Design review of a nanobody against a YopX domain protein

The target was a YopX protein domain-containing protein from Oscillospiraceae.

Target sequence: MFIDENMLIRVTDNYNKTYTGKIYKTDIVLCEDDNNNPHALLFLSQDKRYIEQDGEFGCASLWVDKIQKLEVL

Starting nanobody, numbered sequentially along the chain: QVQLVESGGGSVQAGGSLRLSCAASGNTSSIFTMGWFRQAPGKEREGVAALIRRILKTYYADSVKGRFTVSLDNAKNTVYLQMNSLKPEDTALYYCAAVGPNPWFSSSSTDGIQYWGQGTQVTVSA

Modelled complex:
């Protein structure tokens, strides 16, 4: 499955919480206490096609290894 | 385990400028997004601006775009709100807000906000 910046996606984390938006960016963090193991972050921005909380903007920084599933809407 | 302290509020005439500061202390490495809300009398608290610390991505409410700028001094764990071309409708109590990873930072909801400052008053006279 290909994901691009124009797709509206829904992310479900390991606690069944959902986040809906467009992928703004991904990034890699090296954690020193894990011997510099890479951990990925997914940055989401609110998209006008889905406004869960009816605000002018929204964003999240999500740990990828805490994501249960990702859906293209 | 995180404390946020705002400063820089005050009174100014319309067209003037103010710069708000929010200094974070404590376990600041747990904070991923910092931002500003405001609450005018008789209104609900609304998001004004936000900044994702790691990537410096900024977000603004439409009513403040082009007039307000959010920025970060990461070495001081301090976020700023530069407010230019102030209008009487900008009069409000301004709050610093912060979240860690995974909570959604929403301009229309306080439910996901983990840390709040005490608020600093901004008053803009005609």
């Amino acid at each position: 499955m290909f994901i691009d910046e124009n797709m509206l996606i829904r992310v479900t984390d390991n606690y069944n919480k959902t986040y809906t938006g467009k992928i703004y960016k991904t990034d890699i963090v090296l954690c020193e206490d894990d011997n510099n193991n890479p951990h990925a972050l997914l940055f989401l921005s609110q998209d006008k096609r889905y406004i869960e909380q009816d605000g002018e903007f929204g964003c999240a920084s999500l740990w990828v290894d805490k994501i249960q599933k990702l859906e293209v809407l | 385990q995180v404390q946020l302290v705002e400063s820089g509020g005050g009174s100014v005439q319309a067209g003037g400028s103010l710069r708000l500061s929010c200094a974070a202390s404590g376990n600041t490495s747990s904070i991923f997004t910092m931002g500003w809300f405001r609450q005018a009398p008789g209104k609900e608290r609304e998001g004004v601006a936000a900044l994702i610390r790691r990537i410096l991505k900024t977000y603004y409410a439409d009513s403040v775009k082009g007039r307000f700028t959010v920025s970060l001094d990461n070495a001081k764990n301090t976020v700023y709100l530069q407010m230019n071309s102030l209008k009487p409708e900008d009069t409000a109590l301004y709050y610093c807000a912060a979240v860690g990873p995974n909570p959604w930072f929403s301009s229309s909801s306080t439910d996901g906000i983990q840390y709040w400052g005490q608020g600093t008053q901004v008053t803009v006279s005609a």

All structures and effects on binding described here were computed with a model, and none was measured.

The first variant carried Ala50Gly and Lys57His, both in CDR2, and with these in place the target was predicted to be engaged far worse than by the starting design. Ala50 had rested against target Phe57, and Lys57 against target Tyr24. The variant could not be placed reliably on the target, so weaker packing against these two rings was only a possible cause. The starting design remained the current lead.

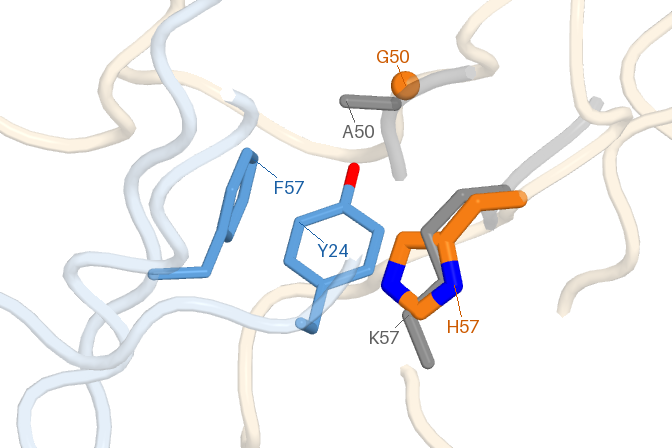
Lys57His and Ala50Gly beside target Tyr24 and Phe57, with old side chains in gray, new ones in orange and target residues in blue. Throughout, dashed lines are the polar contacts of just the one model drawn; the text goes by what most predictions agree on, which may be fewer bonds.

After Ile52Asp in CDR2 and Pro101Tyr in CDR3, predicted binding was greatly reduced. Ile52 had contacted target Phe43 and Cys59, while Pro101 had lain against target Trp63. No dependable binding geometry emerged. A carboxylate on a nonpolar patch and a large ring in place of a compact proline were both plausible liabilities.

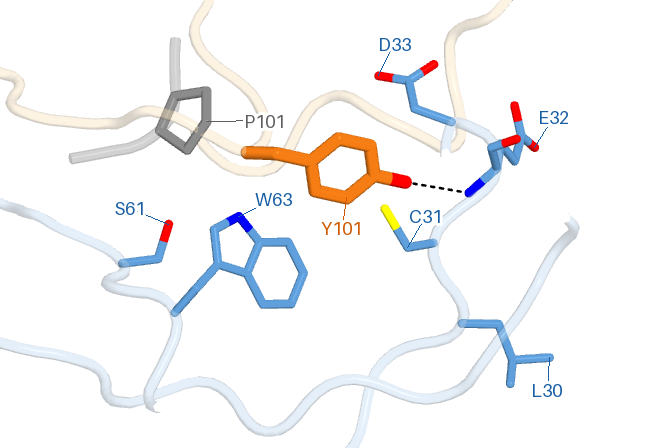
Pro101Tyr with target Ser61, Trp63 and the stretch from Leu30 to Asp33.

The variant with Trp104Arg and Ser108Arg, both in CDR3, was predicted to bind far less tightly than the current lead. Trp104 had spread across target Tyr19, Leu44, Gln46 and Gly58 through Ala60, and Ser108 had hydrogen-bonded to the backbone of target Gly55. The new complex was too uncertain to interpret, though a flexible, charged arginine seemed a poor substitute for the broad indole ring.

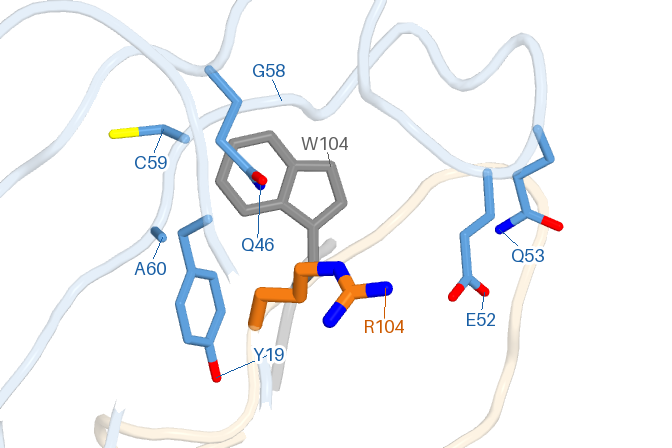
Trp104Arg among target Tyr19, Gln46, Gly58, Cys59 and Ala60.

With Phe32Leu in CDR1 and Tyr59His in CDR2, modelled engagement of the target was far worse than with the current lead. Leu32 kept the contacts with target Leu41 and Ser61 but no longer reached Trp63. His59 still met target Phe57 and Cys59 but lost the tyrosine's hydrogen bond and packing with Ser45, probably because it was shorter. Binder Trp104 also lost touch with target Leu44.

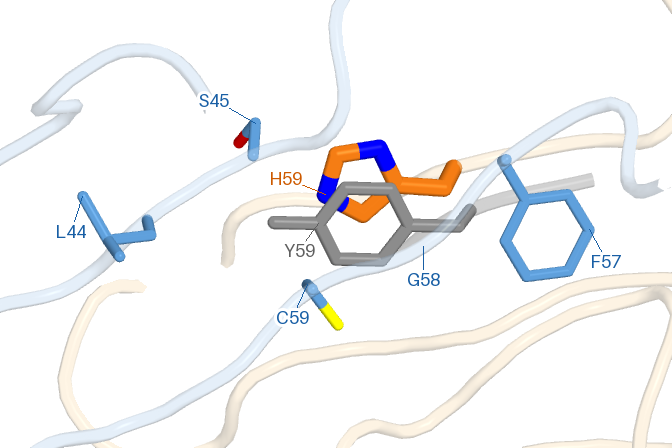
Tyr59His beside target Ser45, Phe57 and Cys59.

Computed binding after Tyr59Ile and the CDR3 mutation Ser107Arg fell sharply. Ser107 had nestled against target Phe57 and hydrogen-bonded to the backbone of that residue and its neighbor Glu56. The model found no convincing arrangement for the variant. Arginine may have been too bulky for so close an approach, and isoleucine lacked the hydroxyl that Tyr59 had offered target Ser45.

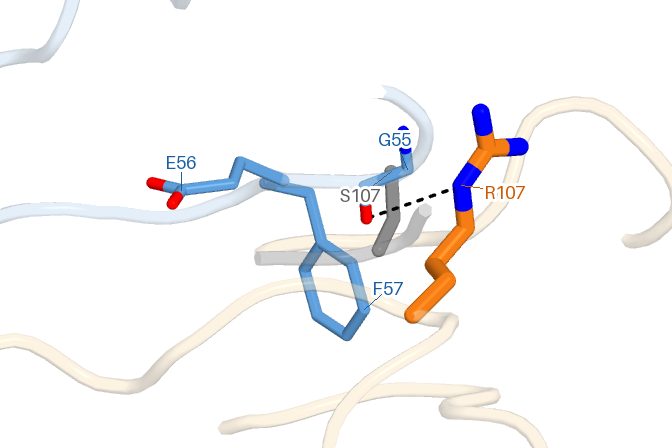
Ser107Arg beside target Gly55, Glu56 and Phe57.

The complex formed with Ala50Lys in CDR2 and Phe105Met in CDR3 was expected to be much weaker than that of the current lead. Both original residues had leaned on target Phe57, and Phe105 had also made a backbone-to-backbone hydrogen bond with target Cys59. The new contacts could not be trusted, but crowding by lysine or loss of the aromatic ring could have disturbed this cluster.

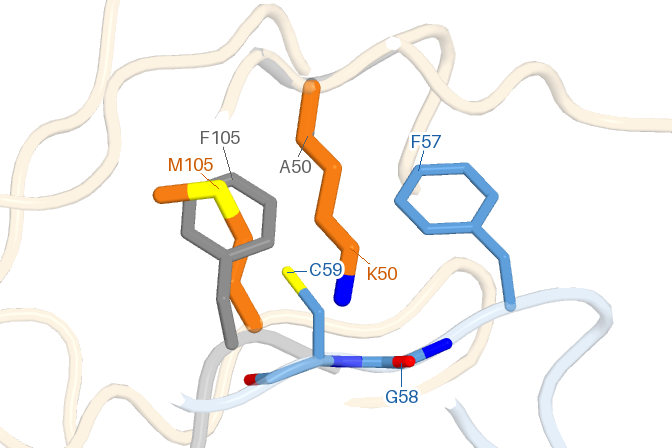
Ala50Lys and Phe105Met laid onto the earlier design's pose, with target Phe57, Gly58 and Cys59.

With Tyr59Phe and Ser107Ala in place, the nanobody was predicted to engage the target far worse than the current lead did. Tyr59 had hydrogen-bonded to target Ser45, and Ser107 to the target backbone at Glu56 and Phe57. Each mutation removed only a hydroxyl, yet no reliable binding mode remained. This suggested that at least one of the two hydroxyls mattered greatly, without showing which.

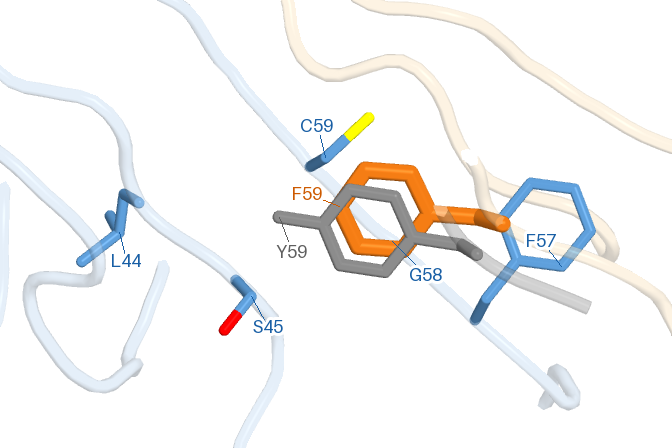
Tyr59Phe beside target Ser45, Phe57 and Cys59.

Predicted binding after Arg53Lys in CDR2 and Asn102Gln in CDR3 improved. Binder position 53 had no consistent target contact before or after. Gln102 preserved the asparagine's hydrogen bonds with target Tyr19, Ser61 and Trp63 and added one to Asp13, although packing against Leu62 was absent in this model. The extra methylene plausibly brought the amide within reach of the aspartate, but the mutations were not tested separately. Both were carried forward in the current lead.

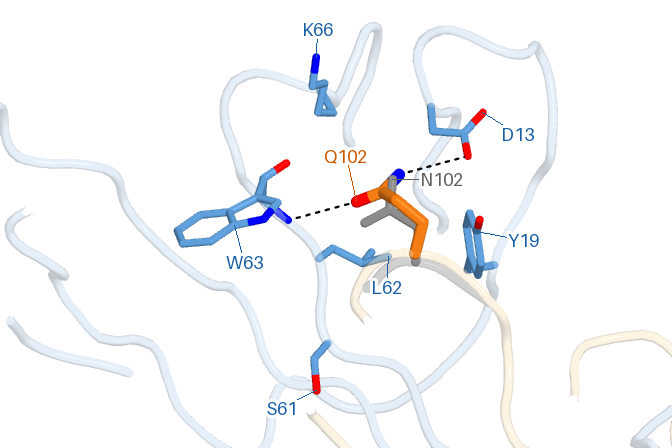
Asn102Gln with target Asp13, Tyr19, Ser61, Leu62 and Trp63.

The Tyr59Gln and Trp104Arg variant was modelled as binding far less tightly than the current lead. Gln59 kept contact with target Phe57 and bonded to the Gly58 backbone, but gave up Ser45 and Cys59. Arg104 retained target Gln46 and traded the rest of the tryptophan's packing for a salt bridge to Asp54 and a hydrogen bond to the Thr18 backbone. Binder Ser106 also picked up target Asp54, while binder Ala50 lost target Phe57. The new polar contacts apparently could not repay what was lost.

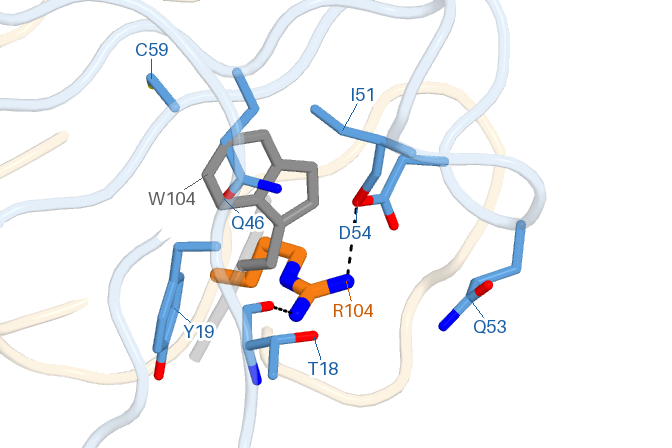
Trp104Arg with target Thr18, Tyr19, Gln46 and Asp54.

With Ser29Phe in CDR1 and Pro103Arg in CDR3, the target was predicted to be engaged better than by the current lead. Neither residue at binder position 29 made a lasting target contact. Pro103 had only grazed target Cys59 and Ala60, and Arg103 sat near target Lys17, a normally unfavorable pairing of like charges. Binder Gln102 gained a backbone hydrogen bond with that lysine, so removing the proline may have let the loop adjust. The mutated residues' own contacts did not explain the gain. Both mutations joined the current lead.

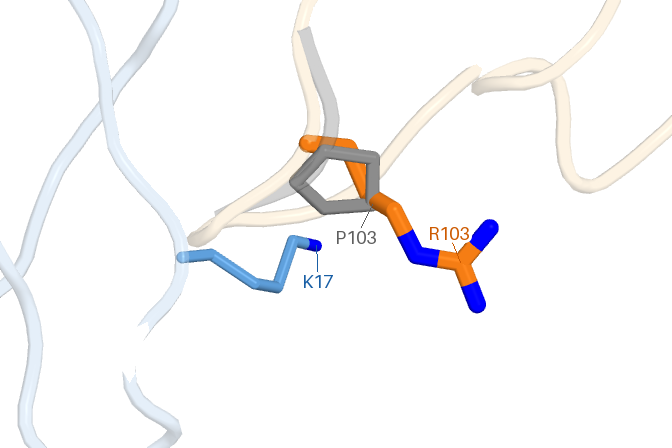
Pro103Arg beside target Lys17.

After Gln102Lys and Trp104Tyr, computed binding was greatly reduced. Gln102 had by then linked target Asp13, Lys17, Tyr19, Ser61 and Trp63 through hydrogen bonds and lay against Leu62 and Lys66. The variant had no well-defined position on the target. Lysine would have brought positive charge near two target lysines, and tyrosine may have covered too little of the surface under Trp104.

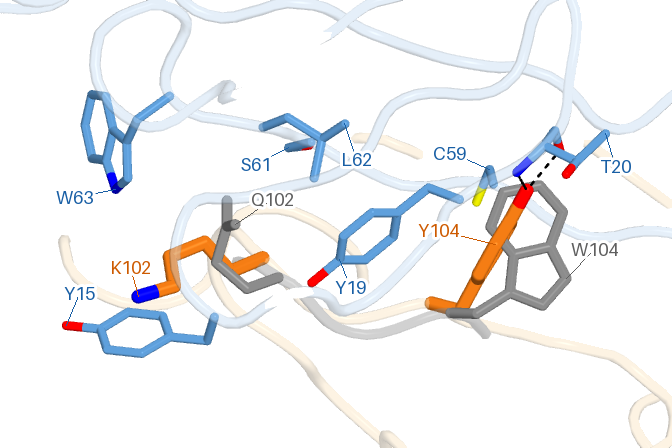
Trp104Tyr and Gln102Lys with target Tyr19, Cys59, Ser61, Leu62 and Trp63.

The variant carrying Pro101Lys and Phe105Ile was predicted to bind much less tightly than the current lead. Lys101 still touched target Trp63. Ile105 kept the backbone bond to target Cys59 but packed against that residue instead of Phe57, and binder Gln102 lost its hydrogen bond to target Asp13. Loss of the contact between aromatic rings, a looser loop without Pro101, or both could have been responsible.

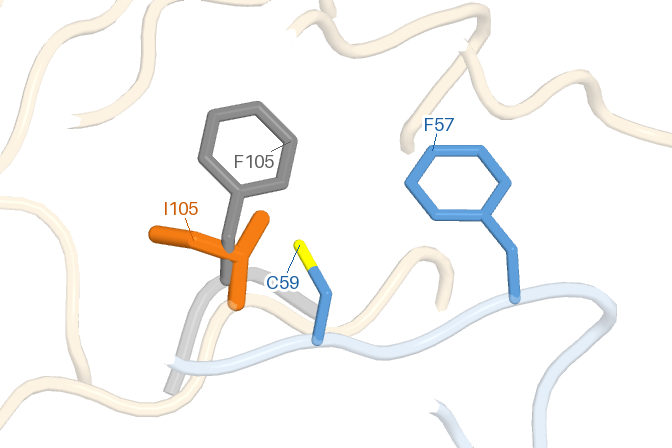
Phe105Ile beside target Phe57 and Cys59.

With Ile55Gln in CDR2 and Trp104Asp in place, predicted engagement was far worse than with the current lead. Gln55 maintained the isoleucine's contacts with target Tyr24, Lys25 and Phe43 and added a hydrogen bond to Asp27. Asp104 stayed against target Tyr19, formed a salt bridge with Lys17 and bonded to Gln46, but left Leu44 and Gly58 through Ala60. Elsewhere, binder Pro101 gained target Leu41, while binder Phe32 and Gln102 lost target Ser61 and Lys17, respectively. Once again, polar contacts seemed unable to replace the indole.

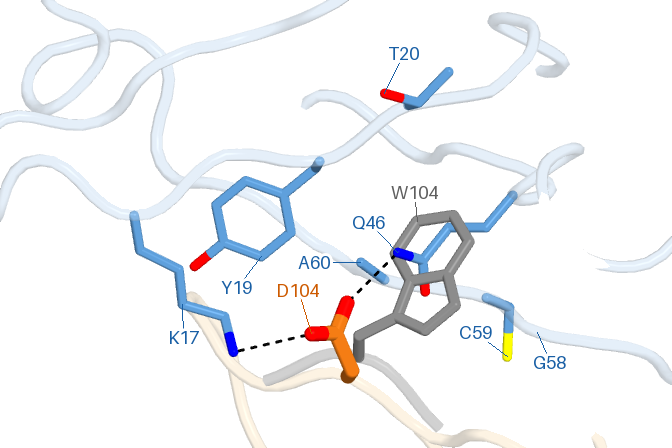
Trp104Asp with target Lys17, Tyr19, Gln46 and Gly58 through Ala60.

Binding after Lys57Pro and Arg103Ala was predicted to be about unchanged. Pro57 lay against target Tyr24 as the lysine had. Ala103 removed the like charge near target Lys17 and only brushed the surrounding surface. Unless opposing effects cancelled, neither positive charge on the binder was essential. The current lead kept Lys57 and Arg103.

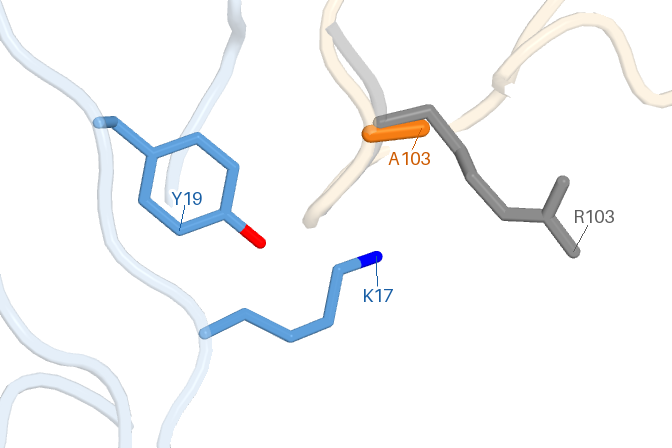
Arg103Ala beside target Lys17 and Tyr19.

The complex with the Lys57Glu and Tyr59Asp variant was computed to be weaker than that of the current lead. Glu57 remained against target Tyr24, which also gained a hydrogen bond from binder Asp59 and a contact with binder Ile52. Asp59 still touched target Phe57 but no longer Ser45 or Cys59. A short carboxylate probably could not span the tyrosine's site, and the added negative charge may also have contributed.

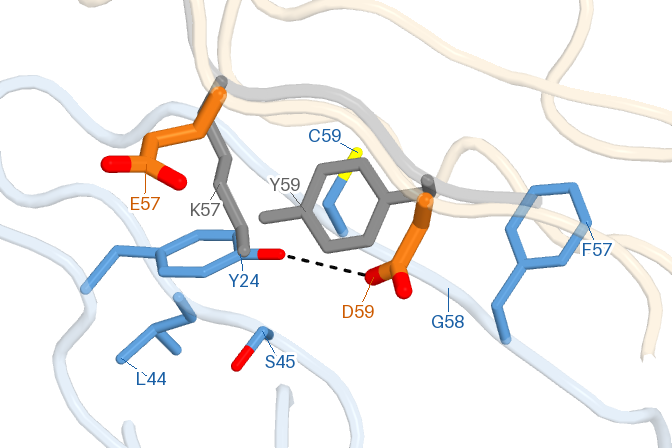
Tyr59Asp and Lys57Glu with target Tyr24, Ser45, Phe57 and Cys59.

With Phe32Leu and the CDR2 mutation Arg54Ile, the target was predicted to be engaged about as well as by the current lead. Leu32 again lost target Trp63. Ile54 preserved packing against target Val29 and Phe43 but gave up the arginine's salt bridge to Asp27 and hydrogen bond to the Ile28 backbone. These contacts appeared dispensable here, which cast suspicion on Tyr59His in the earlier pairing with Phe32Leu, although the background differed. Neither mutation was kept.

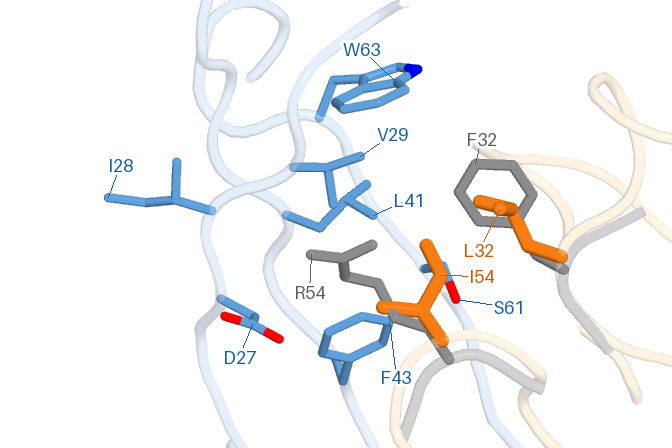
Arg54Ile and Phe32Leu with target Asp27, Val29, Leu41, Phe43 and Trp63.

Modelled binding after Arg54Ile and Lys57Asp was reduced. This time Ile54 touched only target Val29. Asp57 stayed against target Tyr24 and added a hydrogen bond to it, but binder Tyr59 lost its bond to target Ser45. Since Arg54Ile had just been tolerated with a different partner, the aspartate or this particular combination was the likelier cause.

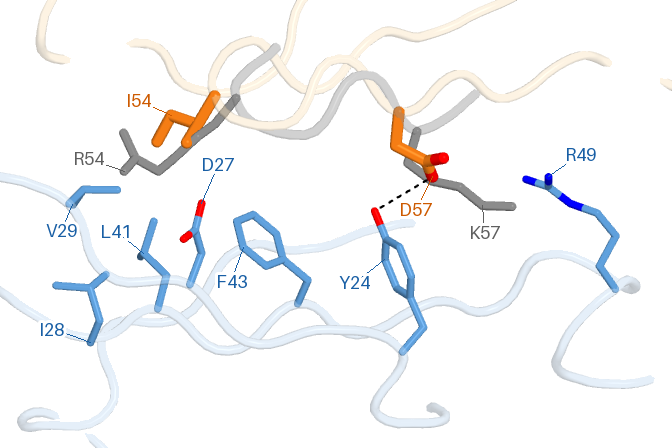
Arg54Ile and Lys57Asp with target Tyr24, Asp27, Val29 and Phe43.

The variant with Phe105Tyr and Ser106Gly in CDR3 was predicted to bind more tightly than the current lead. Tyr105 preserved both the packing against target Phe57 and the backbone bond to Cys59. Gly106, like the serine, only skimmed target Phe57 and Gly58. Binder Ser108 gained a hydrogen bond to the backbone of target Gln53, while binder Ala50 and Trp104 lost target Phe57 and Leu44, respectively. Glycine may have let the loop settle differently, but the contacts gave no clear explanation. Both mutations were kept.

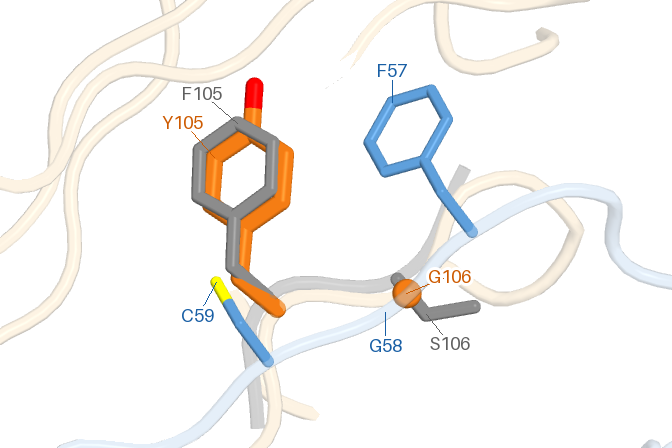
Phe105Tyr and Ser106Gly beside target Phe57, Gly58 and Cys59.

That variant was the best design overall, carrying Ser29Phe, Arg53Lys, Asn102Gln, Pro103Arg, Phe105Tyr and Ser106Gly. Its interface was modelled with confidence, and its predicted binding was far better than that of the starting nanobody.

Final sequence: QVQLVESGGGSVQAGGSLRLSCAASGNTFSIFTMGWFRQAPGKEREGVAALIKRILKTYYADSVKGRFTVSLDNAKNTVYLQMNSLKPEDTALYYCAAVGPQRWYGSSSTDGIQYWGQGTQVTVSA

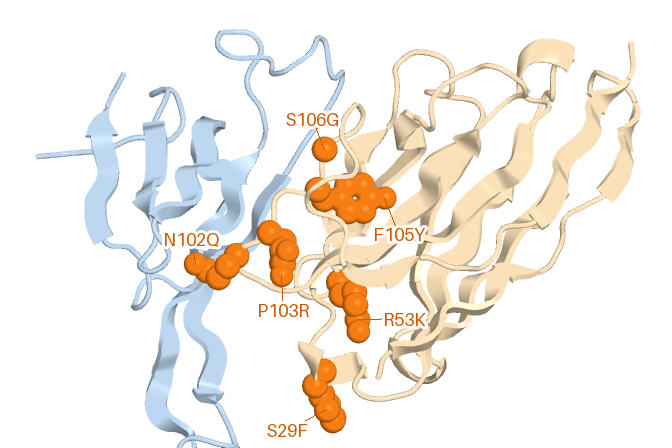
The whole final complex, with the target in pale blue, the binder in pale orange and side chains that differ from the start as orange spheres.

The predictions favored a CDR3 that followed the target from Gly55 to Trp63, held by backbone hydrogen bonds from binder positions 102, 105 and 107. The preferred side chains were glutamine at 102 to reach target Asp13, tryptophan at 104 to cover the surface around target Tyr19 and Ala60, an aromatic ring at 105 against target Phe57, and small serines at 107 and 108 to bond with the target backbone. In CDR2, they favored tyrosine at 59, with its ring on target Phe57 and a hydrogen bond to target Ser45, and nonpolar residues at 52 and 55 over target Phe43.

Binder positions 32, 54 and 103 appeared more tolerant, and every predicted gain combined conservative changes or changes at residues with little target contact. The predictions disfavored trading Trp104 or Tyr59 for smaller or charged residues, even when new polar bonds formed. They also argued against acidic residues at binder positions 52 and 57 and against the replacements tried for Ala50, Pro101 and Ser107. Because mutations always came in pairs, each preference remained an inference, best supported at Tyr59 and Trp104, where every variant that replaced either was predicted to bind worse.